An aspartate carried a negative charge among the largely hydrophobic strand residues of this site, on an Ig-like domain-containing protein from the fish genus Oryzias. The binder was a nanobody, and both chains are numbered sequentially rather than by an antibody scheme. All structures were predicted, and every binding outcome was computed from them rather than measured.

Target sequence: NPFLLIVAHVGQEITLPCRYDSSTNGEIPVCWGRGEIPLFGCRDELLATDGTSVKEESRASSRYQLLGRLDKGDVSLTIRDVREEDAGMYGCRVKIPGMFNDEKYYVDLSVVKAEEEPSTSENNKAAVYRQNQESSSMYGII

Starting nanobody: DVQLVESGGGLVQPGGSLRLSCAASESIVSKNAMAWYRQGPGEQRELVAVITSSGFTNYADSVKGRFTISRDNAKNMVYLLMSNLRPEDTAVYYCNRVEGGPWGQGTQVTVSS

Modelled complex:
């Protein structure tokens, strides 16, 4: 099971990646939620798209934004003014037409306070850690 | 503000086993990726194992197949089960959030015949 771990600092703006291939099925509705993606929809939905634009009634907070090219399949979630309670698992569901076709992507977000020693460079950067398809090595951590 | 207390270290013979525990003072740690690190004499602290809030794990090559990291989010605990221990595993072991700090006191593991 591949995973993606992002480590951010309180107050940062952070982007949780989610991209799909729009050339095959065109612009596809997606949703973002907290926790494991359920059988249908998203758990604790943060926002959703109809494929071409964000459904404003679905936006749980102004802190959640989609700033990528939706028409190119970039539905990455930007979280502004990150807080400690934002830590946890996020799920991105790409609602591929048909039965049981949906693509599901998970990102784990860890949040630490800015005064801790995470890096020698700017506070604006978040650490990104990726593991390959199997849990045989640490990518970006070692 | 978060305090992490490591325990479970000790003296063990090669081939033996130990289970390390890490108690966190606050429940927000349960939403974060956690890691075990170790530091041998005169060495830099090195990452040993990582577990995400969702439960995915990864390990340094030197410990794969011998160490198992786990967590109990309801109890704010992180564990490291160490098996088939070798003298090279002798170190002070620390837990922390990935890229977090400050560090606790750690727990000494000594593997010696």
């Amino acid at each position: 099971n591949p995973f993606l771990l992002i480590v951010a600092h309180v107050g940062q703006e952070i982007t949780l990646p989610c991209r799909y291939d729009s050339s095959t099925n065109g612009e596809i509705p997606v949703c973002w939620g907290r926790g494991e993606i359920p059988l249908f929809g998203c758990r604790d939905e943060l926002l959703a798209t109809d494929g071409t634009s964000v459904k404003e009634e679905s936006r749980a907070s102004s802190r959640y934004q989609l700033l990528g090219r939706l028409d190119k399949g970039d539905v990455s979630l930007t979280i502004r003014d990150v807080r400690e309670e934002d830590a946890g698992m996020y799920g991105c569901r790409v609602k591929i037409p048909g039965m049981f076709n949906d693509e599901k992507y998970y990102v784990d977000l860890s949040v630490v306070k800015a005064e801790e020693e995470p890096s020698t460079s700017e506070n604006n950067k978040a650490a990104v850690y990726r593991q390959n398809q199997e849990s045989s090595s640490m990518y970006g951590i070692i | 503000d978060v305090q992490l207390v490591e325990s479970g270290g000790g003296l063990v013979q090669p081939g033996g086993s130990l289970r390390l525990s890490c108690a966190a003072s606050e429940s927000i740690v349960s939403k974060n990726a956690m890691a075990w690190y170790r530091q041998g004499p005169g060495e830099q602290r090195e990452l040993v194992a990582v577990i995400t809030s969702s439960g995915f794990t990864n390990y340094a090559d030197s410990v794969k197949g011998r160490f198992t990291i786990s967590r109990d989010n309801a109890k704010n605990m992180v564990y490291l089960l160490m098996s088939n221990l070798r003298p090279e595993d002798t170190a002070v072991y620390y837990c922390n959030r990935v890229e977090g700090g400050p560090w606790g006191q750690g727990t000494q593991v000594t593997v010696s015949s």

In the starting model, binder S53 and S54 in CDR2 hydrogen-bonded to that aspartate, target D108. CDR1 ran alongside target A87, G88, S110 and V111. In CDR3, R97 formed a salt bridge with target E84, while V98 and E99 lay against target V7 and Y129. Each mutant was made from, and compared with, the working design, the best one up to that point.

One would expect the G101A mutant to bind more tightly than the starting nanobody. Neither glycine nor alanine at this CDR3 position held a steady contact with the target, so the contacts did not explain the gain. Alanine may have restricted a flexible loop. G101A was carried forward.

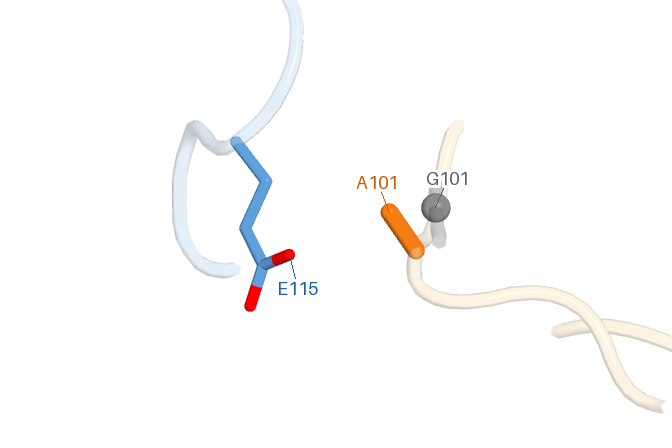
G101A near target E115, with the old side chain gray, the new one orange and target residues blue. Here and below, any dashes link polar atoms that lie close in one sampled model; the text follows the consensus of the predictions, so the two can differ.

Judged against the working design, T52Y+P102L conferred greatly diminished predicted binding. T52 in CDR2 had nestled against target F3 and D108, whereas P102 in CDR3 had no lasting contact. The mutant could not be placed reliably on the target. Tyrosine may have been too large for the threonine's space, although losing proline could also have altered CDR3.

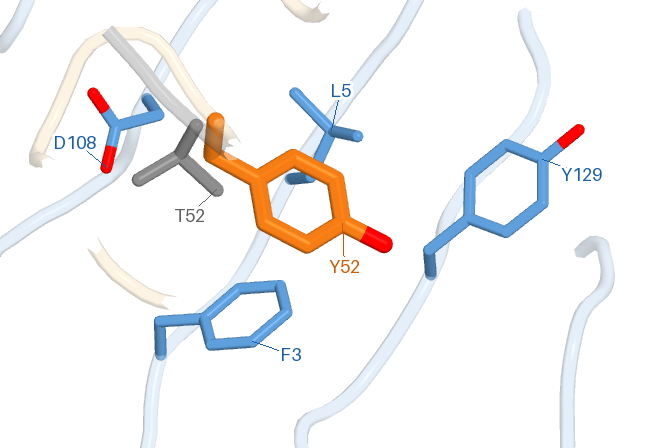
T52Y, overlaid on the earlier pose, with target F3, L5, D108 and Y129.

The modelled interface after G100E was far less stable. G100 in CDR3 had only grazed target V112, yet replacing it left no dependable binding geometry. Glycine takes little room and allows backbone angles that other residues disfavor, and either property could have mattered here.

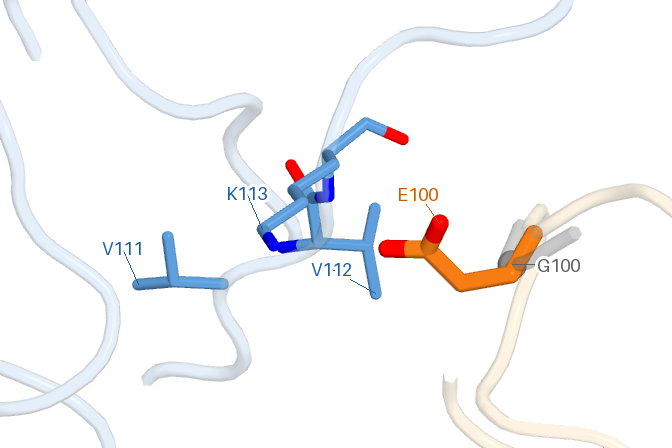
G100E, overlaid on the earlier pose, with target V111, V112 and K113.

With K31V+N58T+G100V, predicted binding got much worse. K31 in CDR1 had touched target A87 and shared a backbone hydrogen bond with target G88, and N58 in CDR2 had met target F3. No convincing complex emerged to show what replaced these contacts. The loss of G100 was again a suspect, but its effect could not be separated from the others.

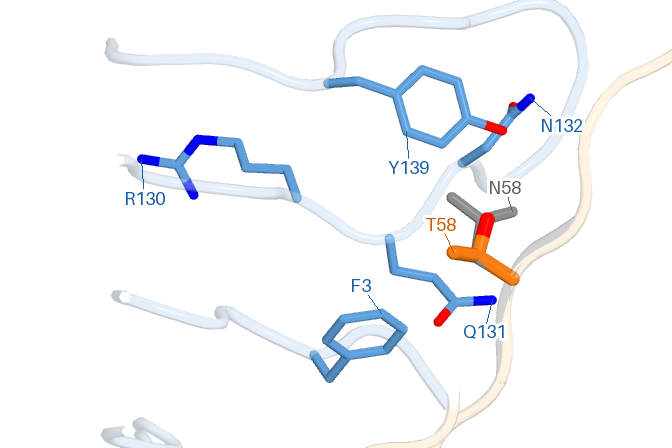
N58T, overlaid on the earlier pose, with target F3, R130, Q131, N132 and Y139.

S53D+E99D appeared to compromise predicted binding severely. Binder S53 had hydrogen-bonded to target D108, while E99 had rested on target V7 and hydrogen-bonded to target Y129. The mutant's position was uncertain. An aspartate at 53 might have been repelled by D108, and the shorter acid at 99 might have fallen short of Y129.

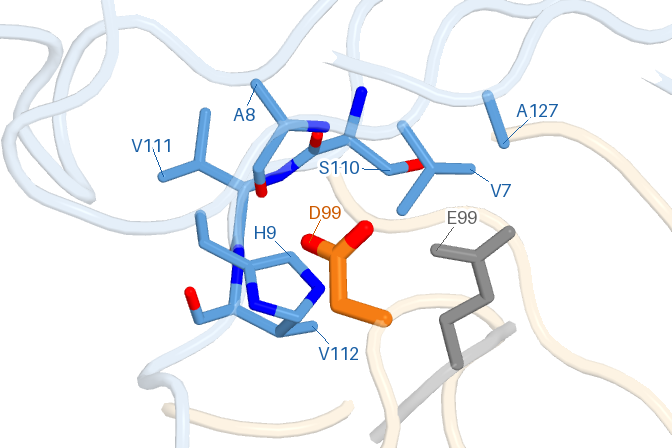
E99D, overlaid on the earlier pose, with target V7, H9, S110, V112 and their neighbors.

K31R+N32H+N58S was predicted to be looser than the working design. R31 kept the lysine's contacts. H32 in CDR1 retained the asparagine's contact with target S110 and its hydrogen bond to the target V111 backbone, and also pressed against target A87 and V111. S58 still met target F3, adding target M138 and a hydrogen bond to the target S136 backbone. Binder V50 and V98 gained contacts too, so the weaker result was unexplained: a more extensive interface was not necessarily a better one.

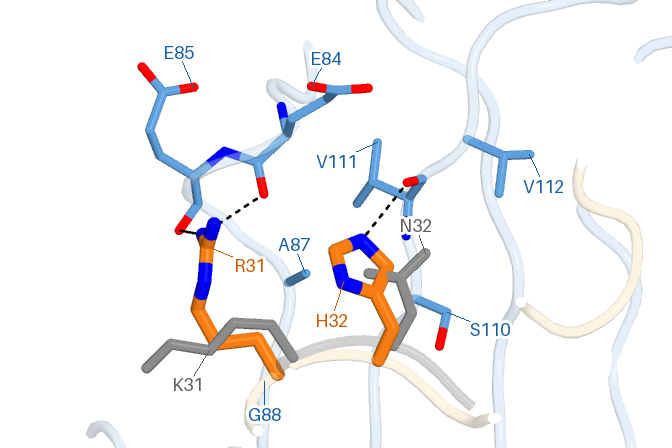
N32H and K31R with target E84, A87, G88, S110, V111 and nearby residues.

The E26K+N58W mutant would be expected to bind more tightly. Position 26 in CDR1 had no steady target contact with either charge. Where N58 had met only target F3, W58 spread across target F3, S136, S137 and M138 and hydrogen-bonded to the S136 backbone. Binder T52 and R97 gained hydrogen bonds to target D108 and the target V111 backbone, respectively, although binder K31 now lay near the like-charged target R34. The broad indole ring offered a plausible explanation, but neither change was tested alone. Both entered the working design.

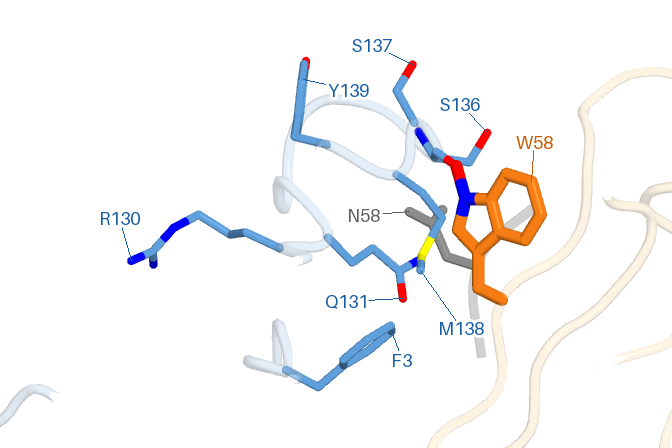
N58W with target F3, S136, S137, M138 and surrounding residues.

Relative to this new working design, E99L+G100S conferred much weaker predicted binding. Leucine still touched target V7 but lost the glutamate's contact and hydrogen bond with target Y129. S100, like glycine, only brushed target V112. In CDR1, K31 lost target A87 and N32 lost target S110, and new contacts elsewhere, including binder L47 with target Y129, evidently did not compensate. Either the missing hydrogen bond or the replaced glycine could have been responsible.

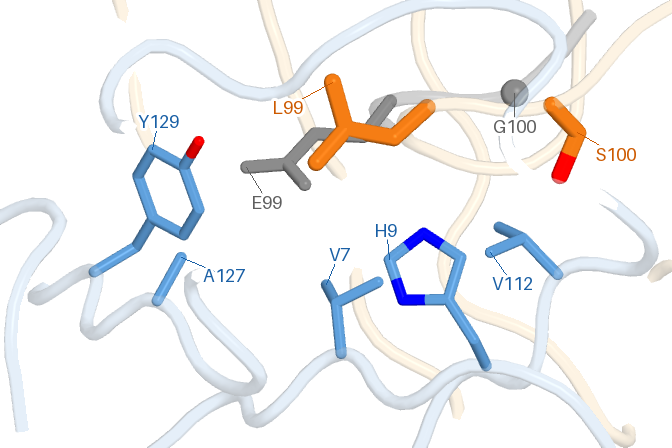
E99L and G100S with target V7, H9, V112, A127 and Y129.

The predicted interface after N32Q+T52Y+W58N was far less stable, with no well-defined arrangement of the two chains. The changes lengthened the residue bonded to the target V111 backbone, replaced the threonine bonded to target D108, and removed the ring covering target F3 and M138. Earlier working designs had accommodated N58, which cast more suspicion on the other two. This was also the second large loss to involve T52Y.

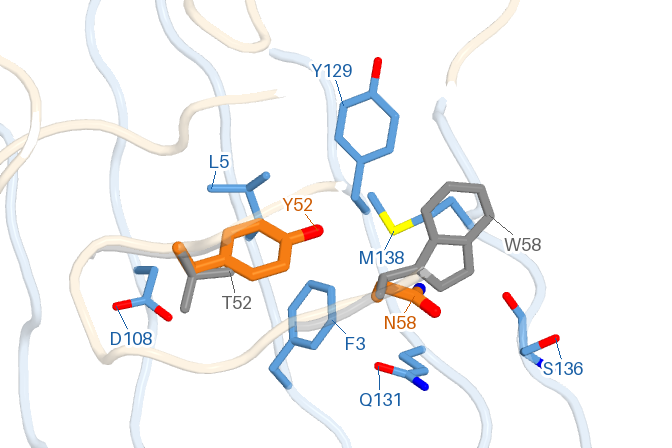
W58N and T52Y, overlaid on the earlier pose, with target F3, D108, S136, M138 and their neighbors.

For K31T, predicted binding stayed about where it was. Threonine kept the contact with target A87 and the backbone hydrogen bond to target G88, while removing the positive charge near target R34. That repulsion therefore seemed to cost little, and a bond between backbones needed no lysine side chain. The working design kept K31.

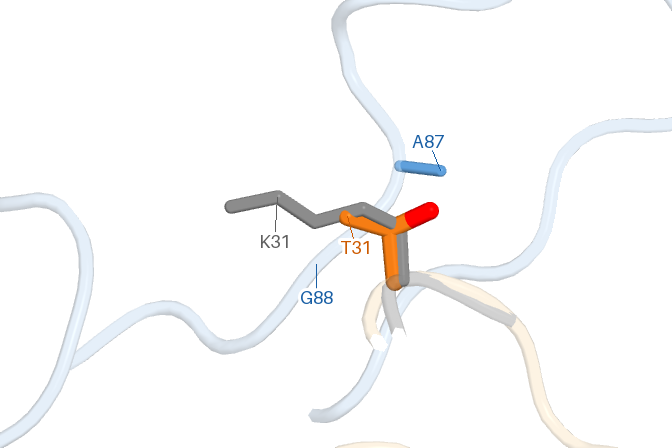
K31T with target A87 and G88.

Y59F appeared to be neutral in the predictions. Both aromatic residues at this CDR2 position made only glancing contact with target S136, suggesting that the tyrosine hydroxyl contributed little to the interface. Y59 was retained.

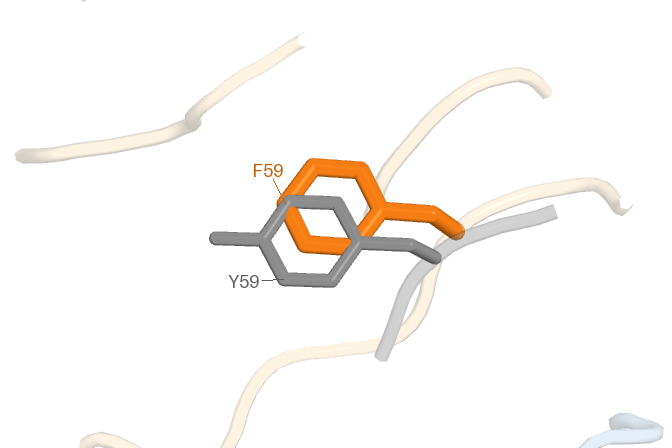
Y59F, with no target residue close enough to be drawn.

G100K was predicted to be far looser than the working design. The glycine's faint contact with target V112 gave way to a complex that could not be modelled with confidence. Opposite charges had now each caused a large loss here alone, and mutants containing valine or serine had also fared poorly. This pointed to a need for glycine's small size or backbone freedom.

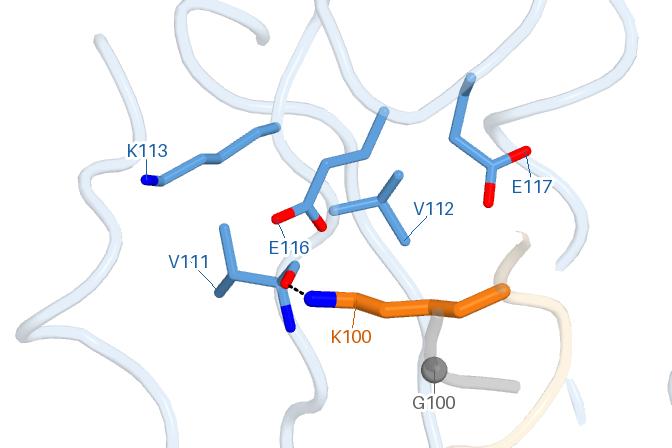
G100K with target V111, V112, K113, E116 and E117.

One would expect K31T+S53A+A101Y to bind more tightly than the working design. T31 preserved the contacts with target A87 and G88. A53 gave up the serine's hydrogen bond to target D108 and instead sat against target G88. Y101 lay against target E115, as A101 had come to do in the working design. Because K31T alone had been neutral, the gain probably involved the methyl group at 53, the larger surface at 101, or the combination. All three changes were carried forward.

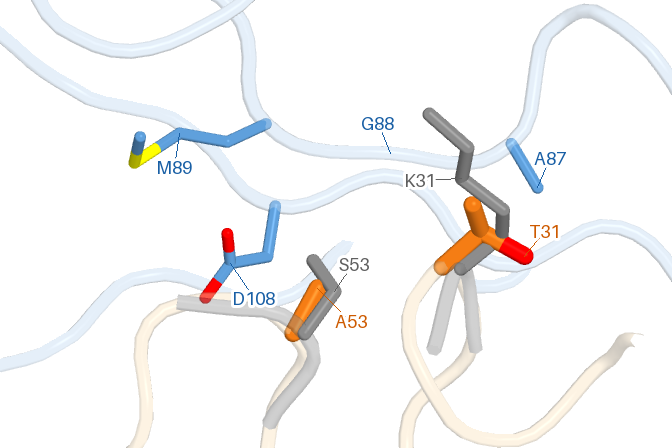
K31T and S53A with target A87, G88, M89 and D108.

Set against that design, T31I+N32L+Y101M gave greatly diminished predicted binding and no trustworthy placement. Leucine could not supply the side-chain hydrogen bond that N32 had made to the target V111 backbone, a plausible source of the loss. However, isoleucine beside target A87 and the removal of tyrosine from target E115 could also have contributed.

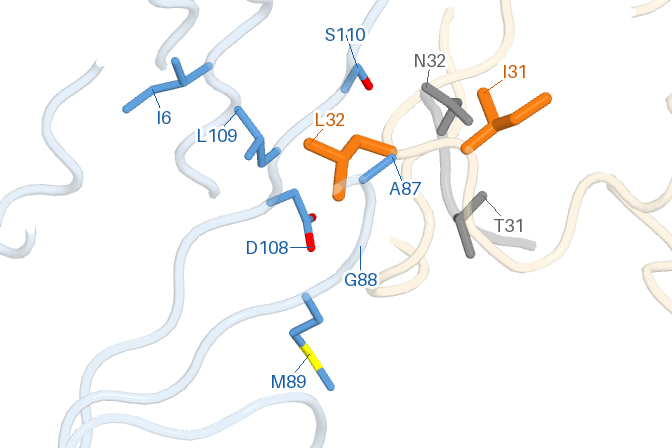
N32L and T31I, overlaid on the earlier pose, with target A87, G88, L109, S110 and nearby residues.

The modelled interface after W58D+Y101G was far less stable, and the nanobody found no reliable position. Aspartate put a small charged group where tryptophan had covered target F3 and M138. Glycine removed the side chain lying against target E115 and reversed the earlier favorable move away from G101. Both changes may have been costly.

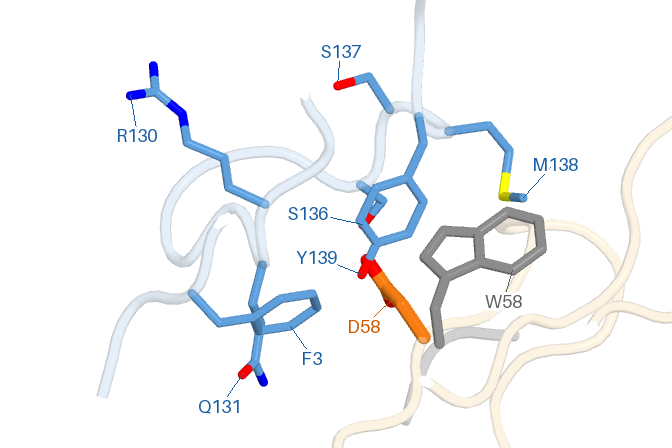
W58D with target F3, S136, S137, M138 and surrounding residues.

The best design overall combined E26K+K31T+S53A+N58W+G101Y and was predicted to bind far better than the starting nanobody. In its confidently modelled interface, binder K26 formed a salt bridge with target E84, a contact not evident when that change was introduced.

Final nanobody: DVQLVESGGGLVQPGGSLRLSCAASKSIVSTNAMAWYRQGPGEQRELVAVITASGFTWYADSVKGRFTISRDNAKNMVYLLMSNLRPEDTAVYYCNRVEGYPWGQGTQVTVSS

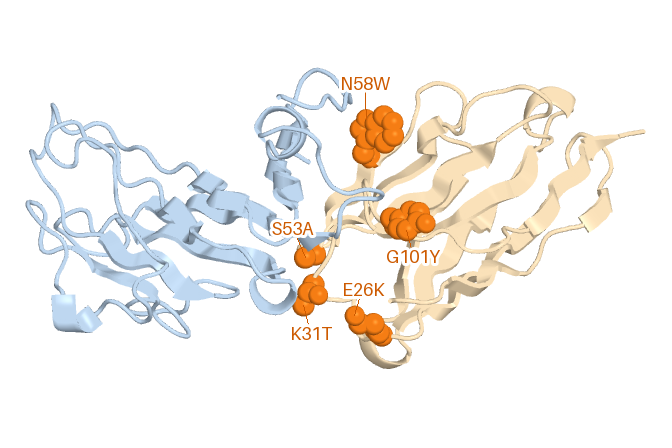
The whole final complex, with the target pale blue, the binder pale orange and side chains differing from the start as orange spheres.

The predictions favored a binder that paired hydrophobic cover with short, well-placed polar groups. Aromatic F56 and W58 covered target F3, with W58 extending over the target S136–M138 loop. Binder T52 and S54 supplied hydroxyls to target D108, leaving position 53 free to be alanine. In CDR1, N32 hydrogen-bonded to the target V111 backbone, and the backbones of T31 and A33 engaged target G88 and S110. Positive R97 and K26 complemented target E84, while V98 and a full-length glutamate at 99 met target V7 and Y129. Position 101 favored alanine over glycine and accommodated tyrosine beside target E115.

The clearest thing to avoid was replacing binder G100, despite its minimal contact. The predictions also discouraged tyrosine at binder position 52, aspartate at 53 or 58, and replacement of N32 or E99, although that evidence came only from combined changes.